User: The target is a ComEA family DNA-binding protein from Paenibacillus: MNDSVIPSVSGEKKVNINTATAAELMELPGVGAKKAEAILNYRNQHGLFKRVNDLDRVKGIGAKMLAKMKPYVSL
The starting nanobody, numbered sequentially like the target, is: QVQLQESGGGLVQPGGSLRLSCAASGSISSKNTMGWYRQTPGNQRELVATINSDGDILYADSLKGRFTISRENAENTVYLQMNSLKPEDTAIYYCKYVQYIGVLDMAAYWGQGTQVTVSS

Computed backbone of the complex, before any changes:
């Protein structure tokens, strides 16, 4: 009955920013279709993210938005 | 816990239309994302359409404007209107619901899937 996608208490469910699709990125707070595309474009142009903090190098993602996203993302 | 109730699938002739529904119930958050995915034999689930609580929509490029996603936030229900159906649209269609459950938690839920068959 239990599904691996059912939530846990600790925030173990995270979006991997190096493998996520645009649809999965849109699940993050503040990320719509344009920001999801920007993340994918950065990844295509500059290679895989090495640090979560490097998300602030993506067009449209500043320090405030990075702080909102950070709990829900992984490498 | 969130429960998803899918309906609207079935058998339809090419060129026909179907409207899928997915209602989320249980411990619902006002900030959520709902969407439709489909799976054909031998392939992984692929995006059909997704819509977040802010109204941002993303469609798979291959749909060519034939499918429309919409939602009724008051009832936590998402719809997929499928027009001009083709045999290649034959698949199991799954509803996905994602929400935040606290400061650090995200939860994703999938429906059991509803079969859509497009055949003459």
């Amino acid at each position: 009955m239990n599904d691996s996608v059912i939530p846990s208490v600790s925030g173990e469910k995270k979006v991997n920013i190096n493998t996520a699709t645009a649809a999965e990125l849109m699940e993050l707070p503040g990320v719509g279709a344009k920001k999801a595309e920007a993340i994918l474009n950065y990844r295509n142009q500059h290679g895989l993210f090495k640090r979560v903090n490097d998300l602030d190098r993506v067009k449209g993602i500043g320090a405030k938005m990075l702080a909102k996203m950070k709990p829900y993302v992984s490498l | 816990q969130v429960q998803l109730q899918e309906s609207g699938g079935g058998l339809v002739q090419p060129g026909g239309s179907l409207r899928l529904s997915c209602a989320a119930s249980g411990s619902i958050s006002s900030k959520n994302t709902m969407g439709w995915y489909r799976q054909t034999p031998g392939n992984q689930r692929e995006l059909v359409a997704t819509i977040n609580s802010d109204g941002d929509i993303l469609y798979a490029d291959s749909l060519k404007g034939r499918f429309t996603i919409s939602r009724e936030n008051a009832e936590n229900t998402v719809y997929l209107q499928m027009n001009s159906l083709k045999p290649e649209d034959t698949a199991i269609y799954y509803c996905k619901y994602v929400q935040y459950i606290g400061v650090l938690d995200m939860a994703a839920y999938w429906g059991q899937g509803t079969q859509v068959t497009v055949s003459s």
All structures and effects discussed here are computed predictions, not measurements.

Is Tyr100 to Trp, in the binder's CDR3, neutral for binding?

Advisor: Yes, it is predicted to be neutral. Tyr100 hydrogen-bonds to the target's Glu27 backbone and rests against Pro29 and Tyr72. Trp keeps these contacts and adds packing on Glu27 and Leu28 as the pose shifts, without benefit. The starting design remains the running best.

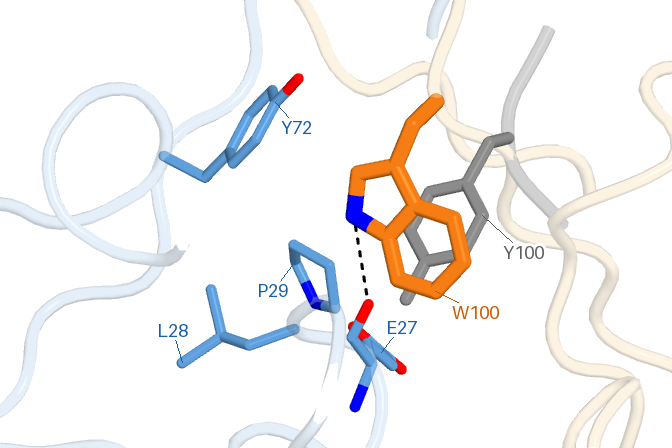
Tyr100 to Trp beside target Glu27, Leu28, Pro29 and Tyr72, with the old side chain gray, the new orange and the target blue. Throughout, dashed lines are the polar contacts of just the one model drawn; a bond that most other predictions lack is treated as absent in the text.

User: Could Thr50 to Trp in CDR2, with Tyr100 to His, weaken the interaction?

Advisor: Unlikely; predicted binding stays similar, so neither is adopted. Trp50 keeps threonine's packing on target Ala23 and Met26 and adds a hydrogen bond to the Ala23 backbone. His100 preserves tyrosine's contacts, while binder Thr33 loses touch with target Glu27.

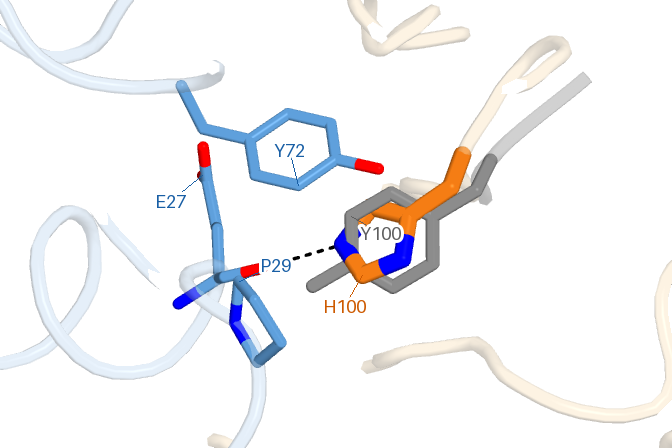
Tyr100 to His beside target Glu27, Pro29 and Tyr72.

User: True or false: Asp56 to Leu in CDR2, with Ala108 to Ile in CDR3, strengthens binding.

Advisor: False; predicted binding weakens. Asp56 lies against target Gly32 and Ala108 against Lys13, but the mutant cannot be placed reliably. Either greasy, branched replacement might fit poorly there.

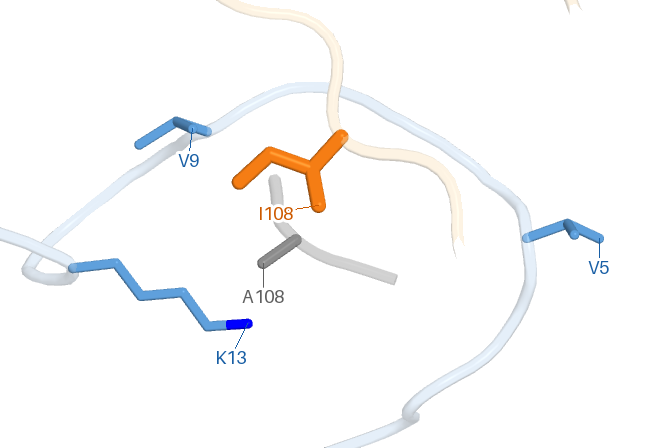
Ala108 to Ile near target Val5, Val9 and Lys13.

User: Does Ile57 to Phe in CDR2, with Tyr100 to Phe, cost us any binding?

Advisor: No, binding is expected to hold, though nothing is gained. Either residue at 57 only grazes target Met26 and Ala33. Phe100 lacks the hydroxyl and loses the Glu27 hydrogen bond but still packs on Pro29 and Tyr72, suggesting that this bond is dispensable.

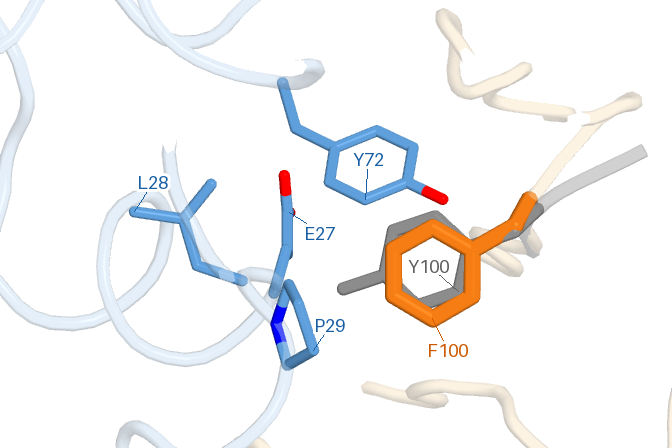
Tyr100 to Phe beside target Glu27, Leu28, Pro29 and Tyr72.

User: Would ordering Asn52 to Asp in CDR2, with Tyr109 to Leu in CDR3, give me a better binder?

Advisor: No, a worse one is predicted, with no dependable pose. Asn52 only brushes target Met26 and Val31, and Tyr109 has no consistent contact, so the contacts leave this loss unexplained.

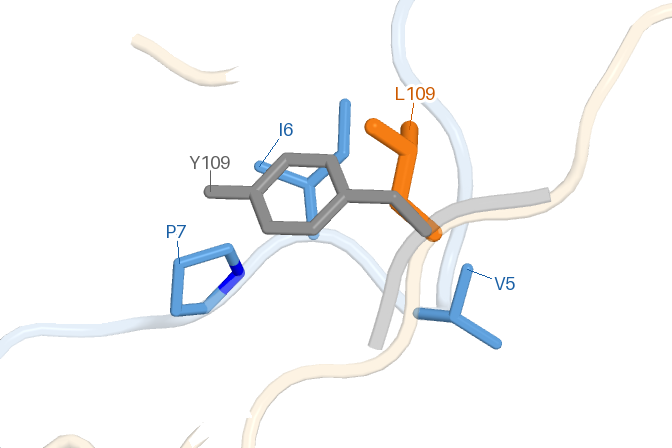
Tyr109 to Leu near target Val5, Ile6 and Pro7.

User: Is Val98 to Glu with Ala107 to Leu, both in CDR3, a neutral change?

Advisor: No, it is predicted to be detrimental, and the pose becomes uncertain. Val98 packs against target Glu27, where another carboxylate would plausibly be repelled. Ala107 hardly reaches target Lys13, but its substitution may contribute too.

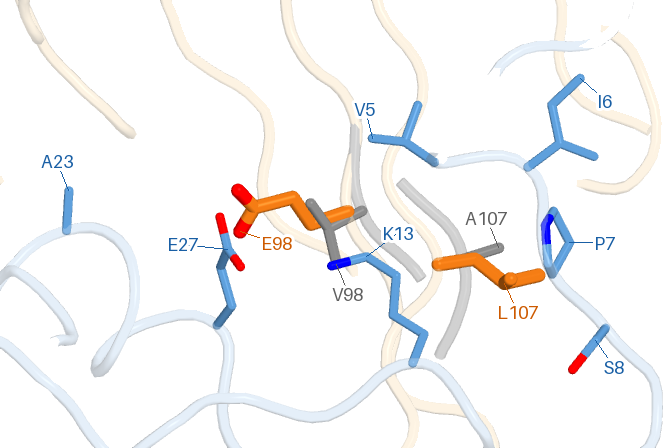
Val98 to Glu and Ala107 to Leu, with target Val5 to Ser8, Lys13, Ala23 and Glu27.

User: Could Gly102 to Thr with Met106 to Gln, also in CDR3, weaken the interaction?

Advisor: Yes, the prediction is weaker binding, without a settled pose. Gly102 merely skims target Tyr72, whereas Met106 nestles among Val15, Glu27 and Tyr72. A polar amide may suit that partly hydrophobic site poorly, though the substitutions cannot be separated.

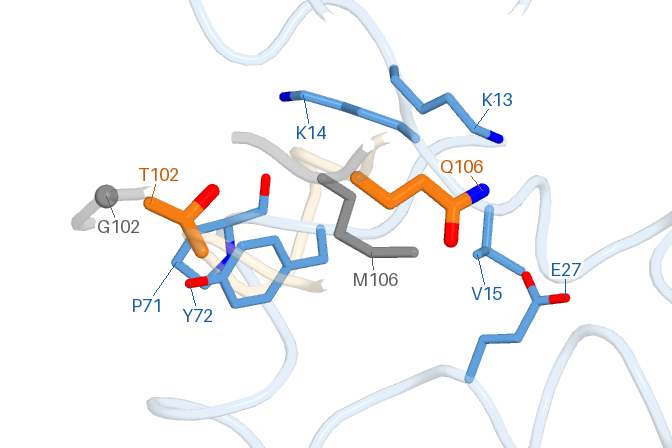
Met106 to Gln and Gly102 to Thr, with target Lys13, Lys14, Val15, Glu27, Pro71 and Tyr72.

User: True or false: Val103 to Ala in CDR3, with Met106 to Glu, strengthens binding.

Advisor: False; modelled binding gets weaker, and no trustworthy pose emerges. Val103 bonds to target Tyr72 through its own backbone, which alanine could also do. The likelier culprit is Glu106, which replaces a hydrophobic side chain with a negative charge near target Glu27.

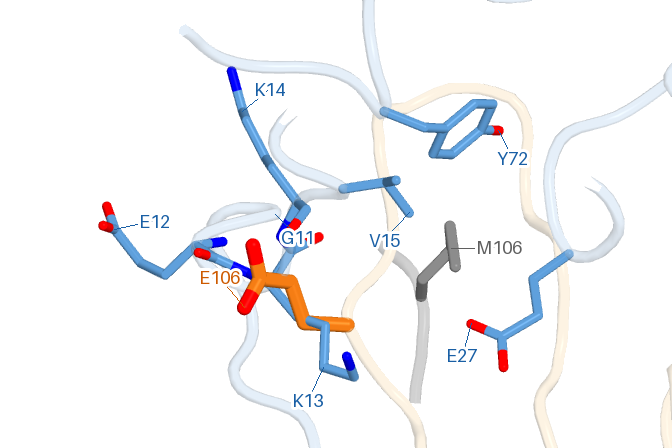
Met106 to Glu, with target Gly11 to Val15, Glu27 and Tyr72.

User: Does Val98 to Pro alone cost us anything?

Advisor: Yes, predicted binding drops and the placement is unreliable. Valine packs on target Glu27; proline removes a backbone NH and restricts the chain, possibly distorting the base of CDR3.

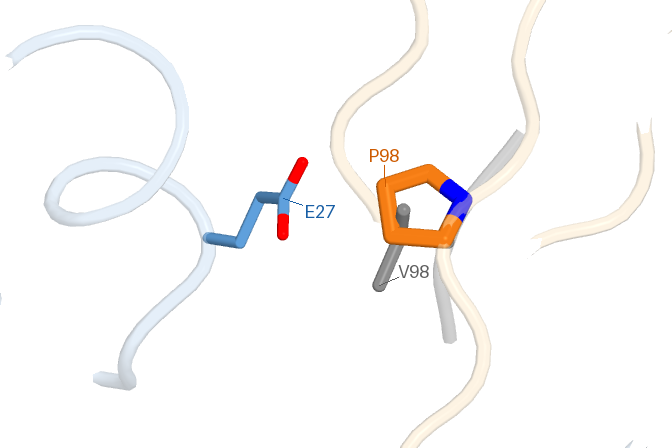
Val98 to Pro beside target Glu27.

User: Would ordering Val103 to Ala with Asp105 to Leu, in CDR3, give me a better binder?

Advisor: Yes, a better one is predicted, and it becomes the running best. Ala103 retains the backbone hydrogen bond to target Tyr72. Asp105 scarcely meets Tyr72, while Leu105 packs against Glu12. Removing a negative charge near that glutamate may help, although neither substitution can take sole credit.

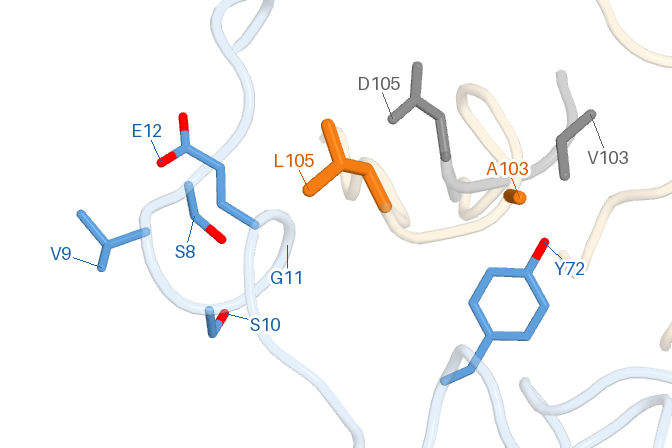
Asp105 to Leu and Val103 to Ala, with target Ser8 to Glu12 and Tyr72.

User: Is Tyr109 to Arg neutral on that background?

Advisor: No, it is predicted to be strongly detrimental, leaving no credible pose. Tyr109 has no stable target contact to explain this. Both mutants replacing it fare worse, so its ring may support the CDR3 conformation.

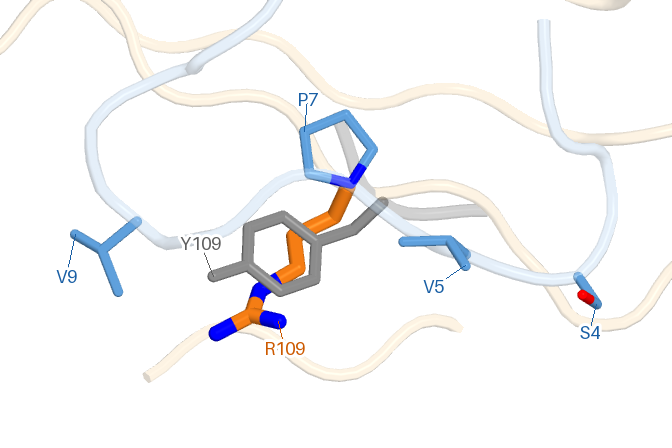
Tyr109 to Arg near target Ser4, Val5, Pro7 and Val9.

User: Could Thr33 to Gly in CDR1, with Gly102 to Asn, weaken the interaction?

Advisor: Unlikely; it is predicted to strengthen it greatly, giving a new running best. Gly33 gives up threonine's packing on target Glu27, and Asn102 keeps the backbone hydrogen bond to Tyr72 that Gly102 makes in the previous best. Binder Thr50 loses contact with target Met26, but Asn52 now packs there and hydrogen-bonds to the Met26 and Val31 backbones. Trimming position 33 may let CDR2 settle closer, though the credit belongs to the pair.

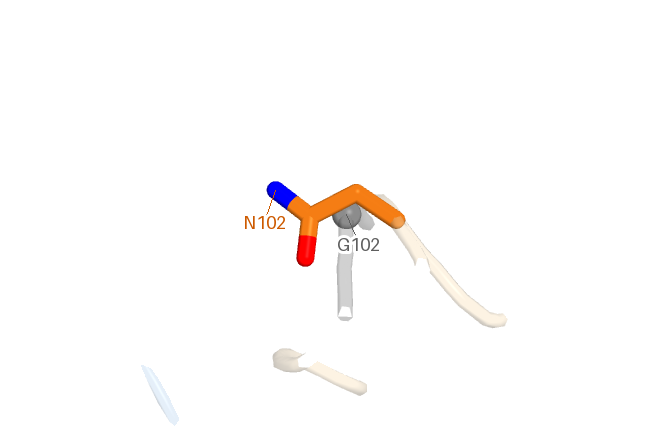
Gly102 to Asn, with no target residue near enough to be drawn.

User: True or false: Asn52 to Phe with Ala107 to Pro strengthens binding.

Advisor: False; predicted binding is much weaker, with the pose unresolved. A phenyl ring cannot make asparagine's hydrogen bonds to target Met26 and Val31. Ala107 only grazes target Gly11 and Lys13, but proline could also bend CDR3 unfavorably.

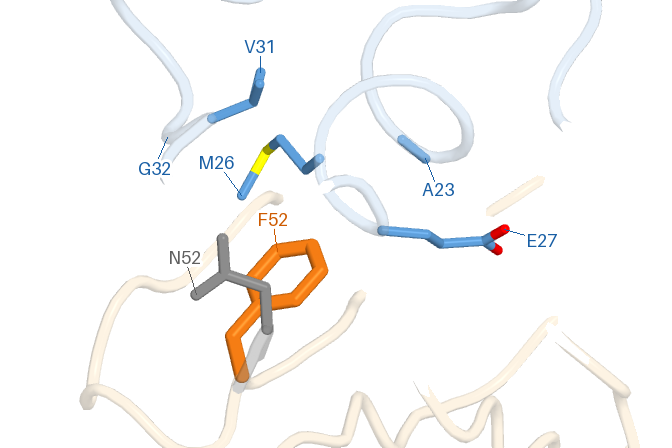
Asn52 to Phe, with target Ala23, Met26, Glu27, Val31 and Gly32.

User: Does Leu105 to Ile cost us any binding?

Advisor: No, it gains binding in the prediction and becomes the running best. Both residues pack on target Glu12, so the contacts do not explain the gain. Isoleucine's beta branching may favor an extended backbone alongside the target's strand.

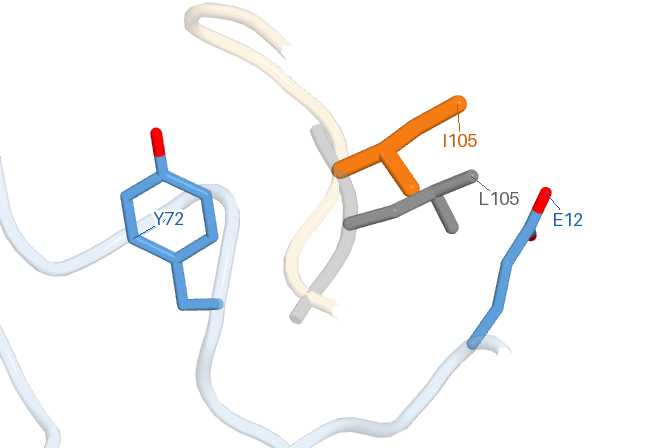
Leu105 to Ile beside target Glu12 and Tyr72.

User: Would ordering Ala108 to Glu give me a better binder than I have now?

Advisor: No, it is expected to be worse. Glutamate keeps alanine's backbone pairing with target Gly11 and packing on Lys13, and adds a salt bridge to Lys13. However, it also approaches target Glu27, and repulsion may outweigh that attraction.

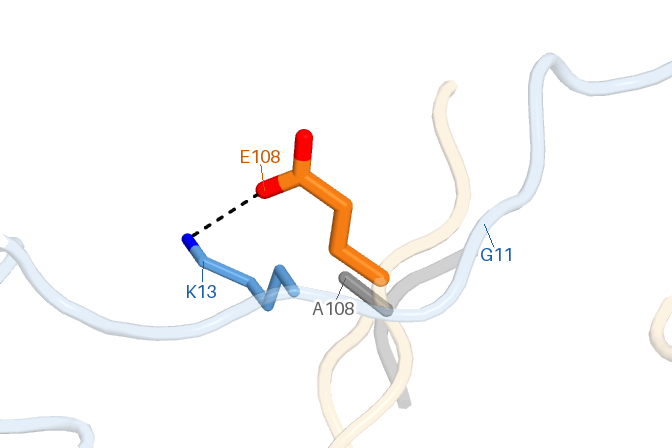
Ala108 to Glu beside target Gly11 and Lys13.

User: Is Ile28 to Leu in CDR1, together with Ala108 to Glu, neutral?

Advisor: No, the pair is predicted to be detrimental. Neither residue at 28 holds a target contact. Glu108 again bridges to target Lys13 while sitting near Glu27, and binder Met106 gains packing on target Val15 without rescuing the mutant.

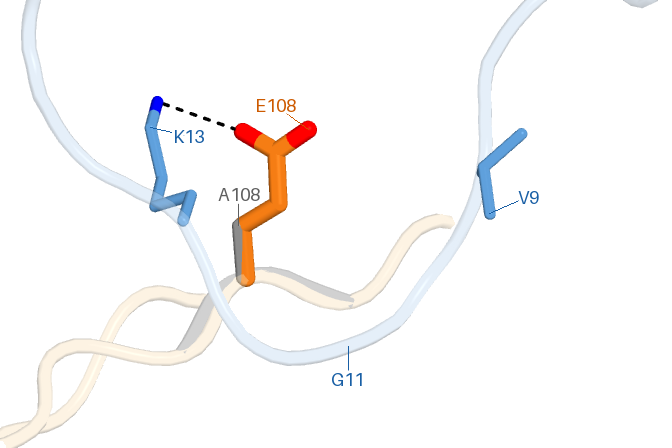
Ala108 to Glu beside target Val9, Gly11 and Lys13.

User: Which design is best overall, and what does this target want?

Advisor: The best carries Thr33 to Gly, Gly102 to Asn, Val103 to Ala and Asp105 to Ile, and is predicted to bind far better than the start, with a confident interface: QVQLQESGGGLVQPGGSLRLSCAASGSISSKNGMGWYRQTPGNQRELVATINSDGDILYADSLKGRFTISRENAENTVYLQMNSLKPEDTAIYYCKYVQYINALIMAAYWGQGTQVTVSS

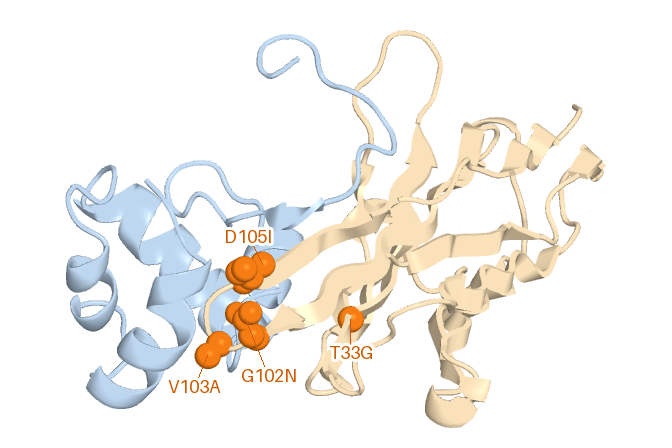
The final complex, with the target pale blue, the binder pale orange and changed side chains as orange spheres.

The predictions favor a CDR3 that pairs backbones with the target's short strand, binder Met106 with Lys13 and Ala108 with Gly11. They favor a branched hydrophobic residue at 105 against target Glu12, methionine at 106 and a small residue at 108. Binder Tyr109 and Trp110 extend the contact onto the target's Ser8 to Ser10 loop.

Target Glu27 forms a salt bridge with binder Lys96 and packs against Val98. Position 100 accepts every aromatic ring tried against target Pro29 and Tyr72, while the backbones of binder Asn102 and Ala103 bond to Tyr72 and Leu104 covers Pro71.

On the other side, binder Leu47 and Leu58 provide hydrophobic packing on the helix bearing target Ala23. Asn52 supplies an amide for the target's Met26 and Val31 backbones, an arrangement that appears with Gly33 and Asn102 together.

The predictions argue against acidic residues near target Glu27, proline at binder position 98 and replacing Tyr109. Less certainly, since the evidence comes from paired substitutions, they discourage replacing Asn52 or making position 106 polar.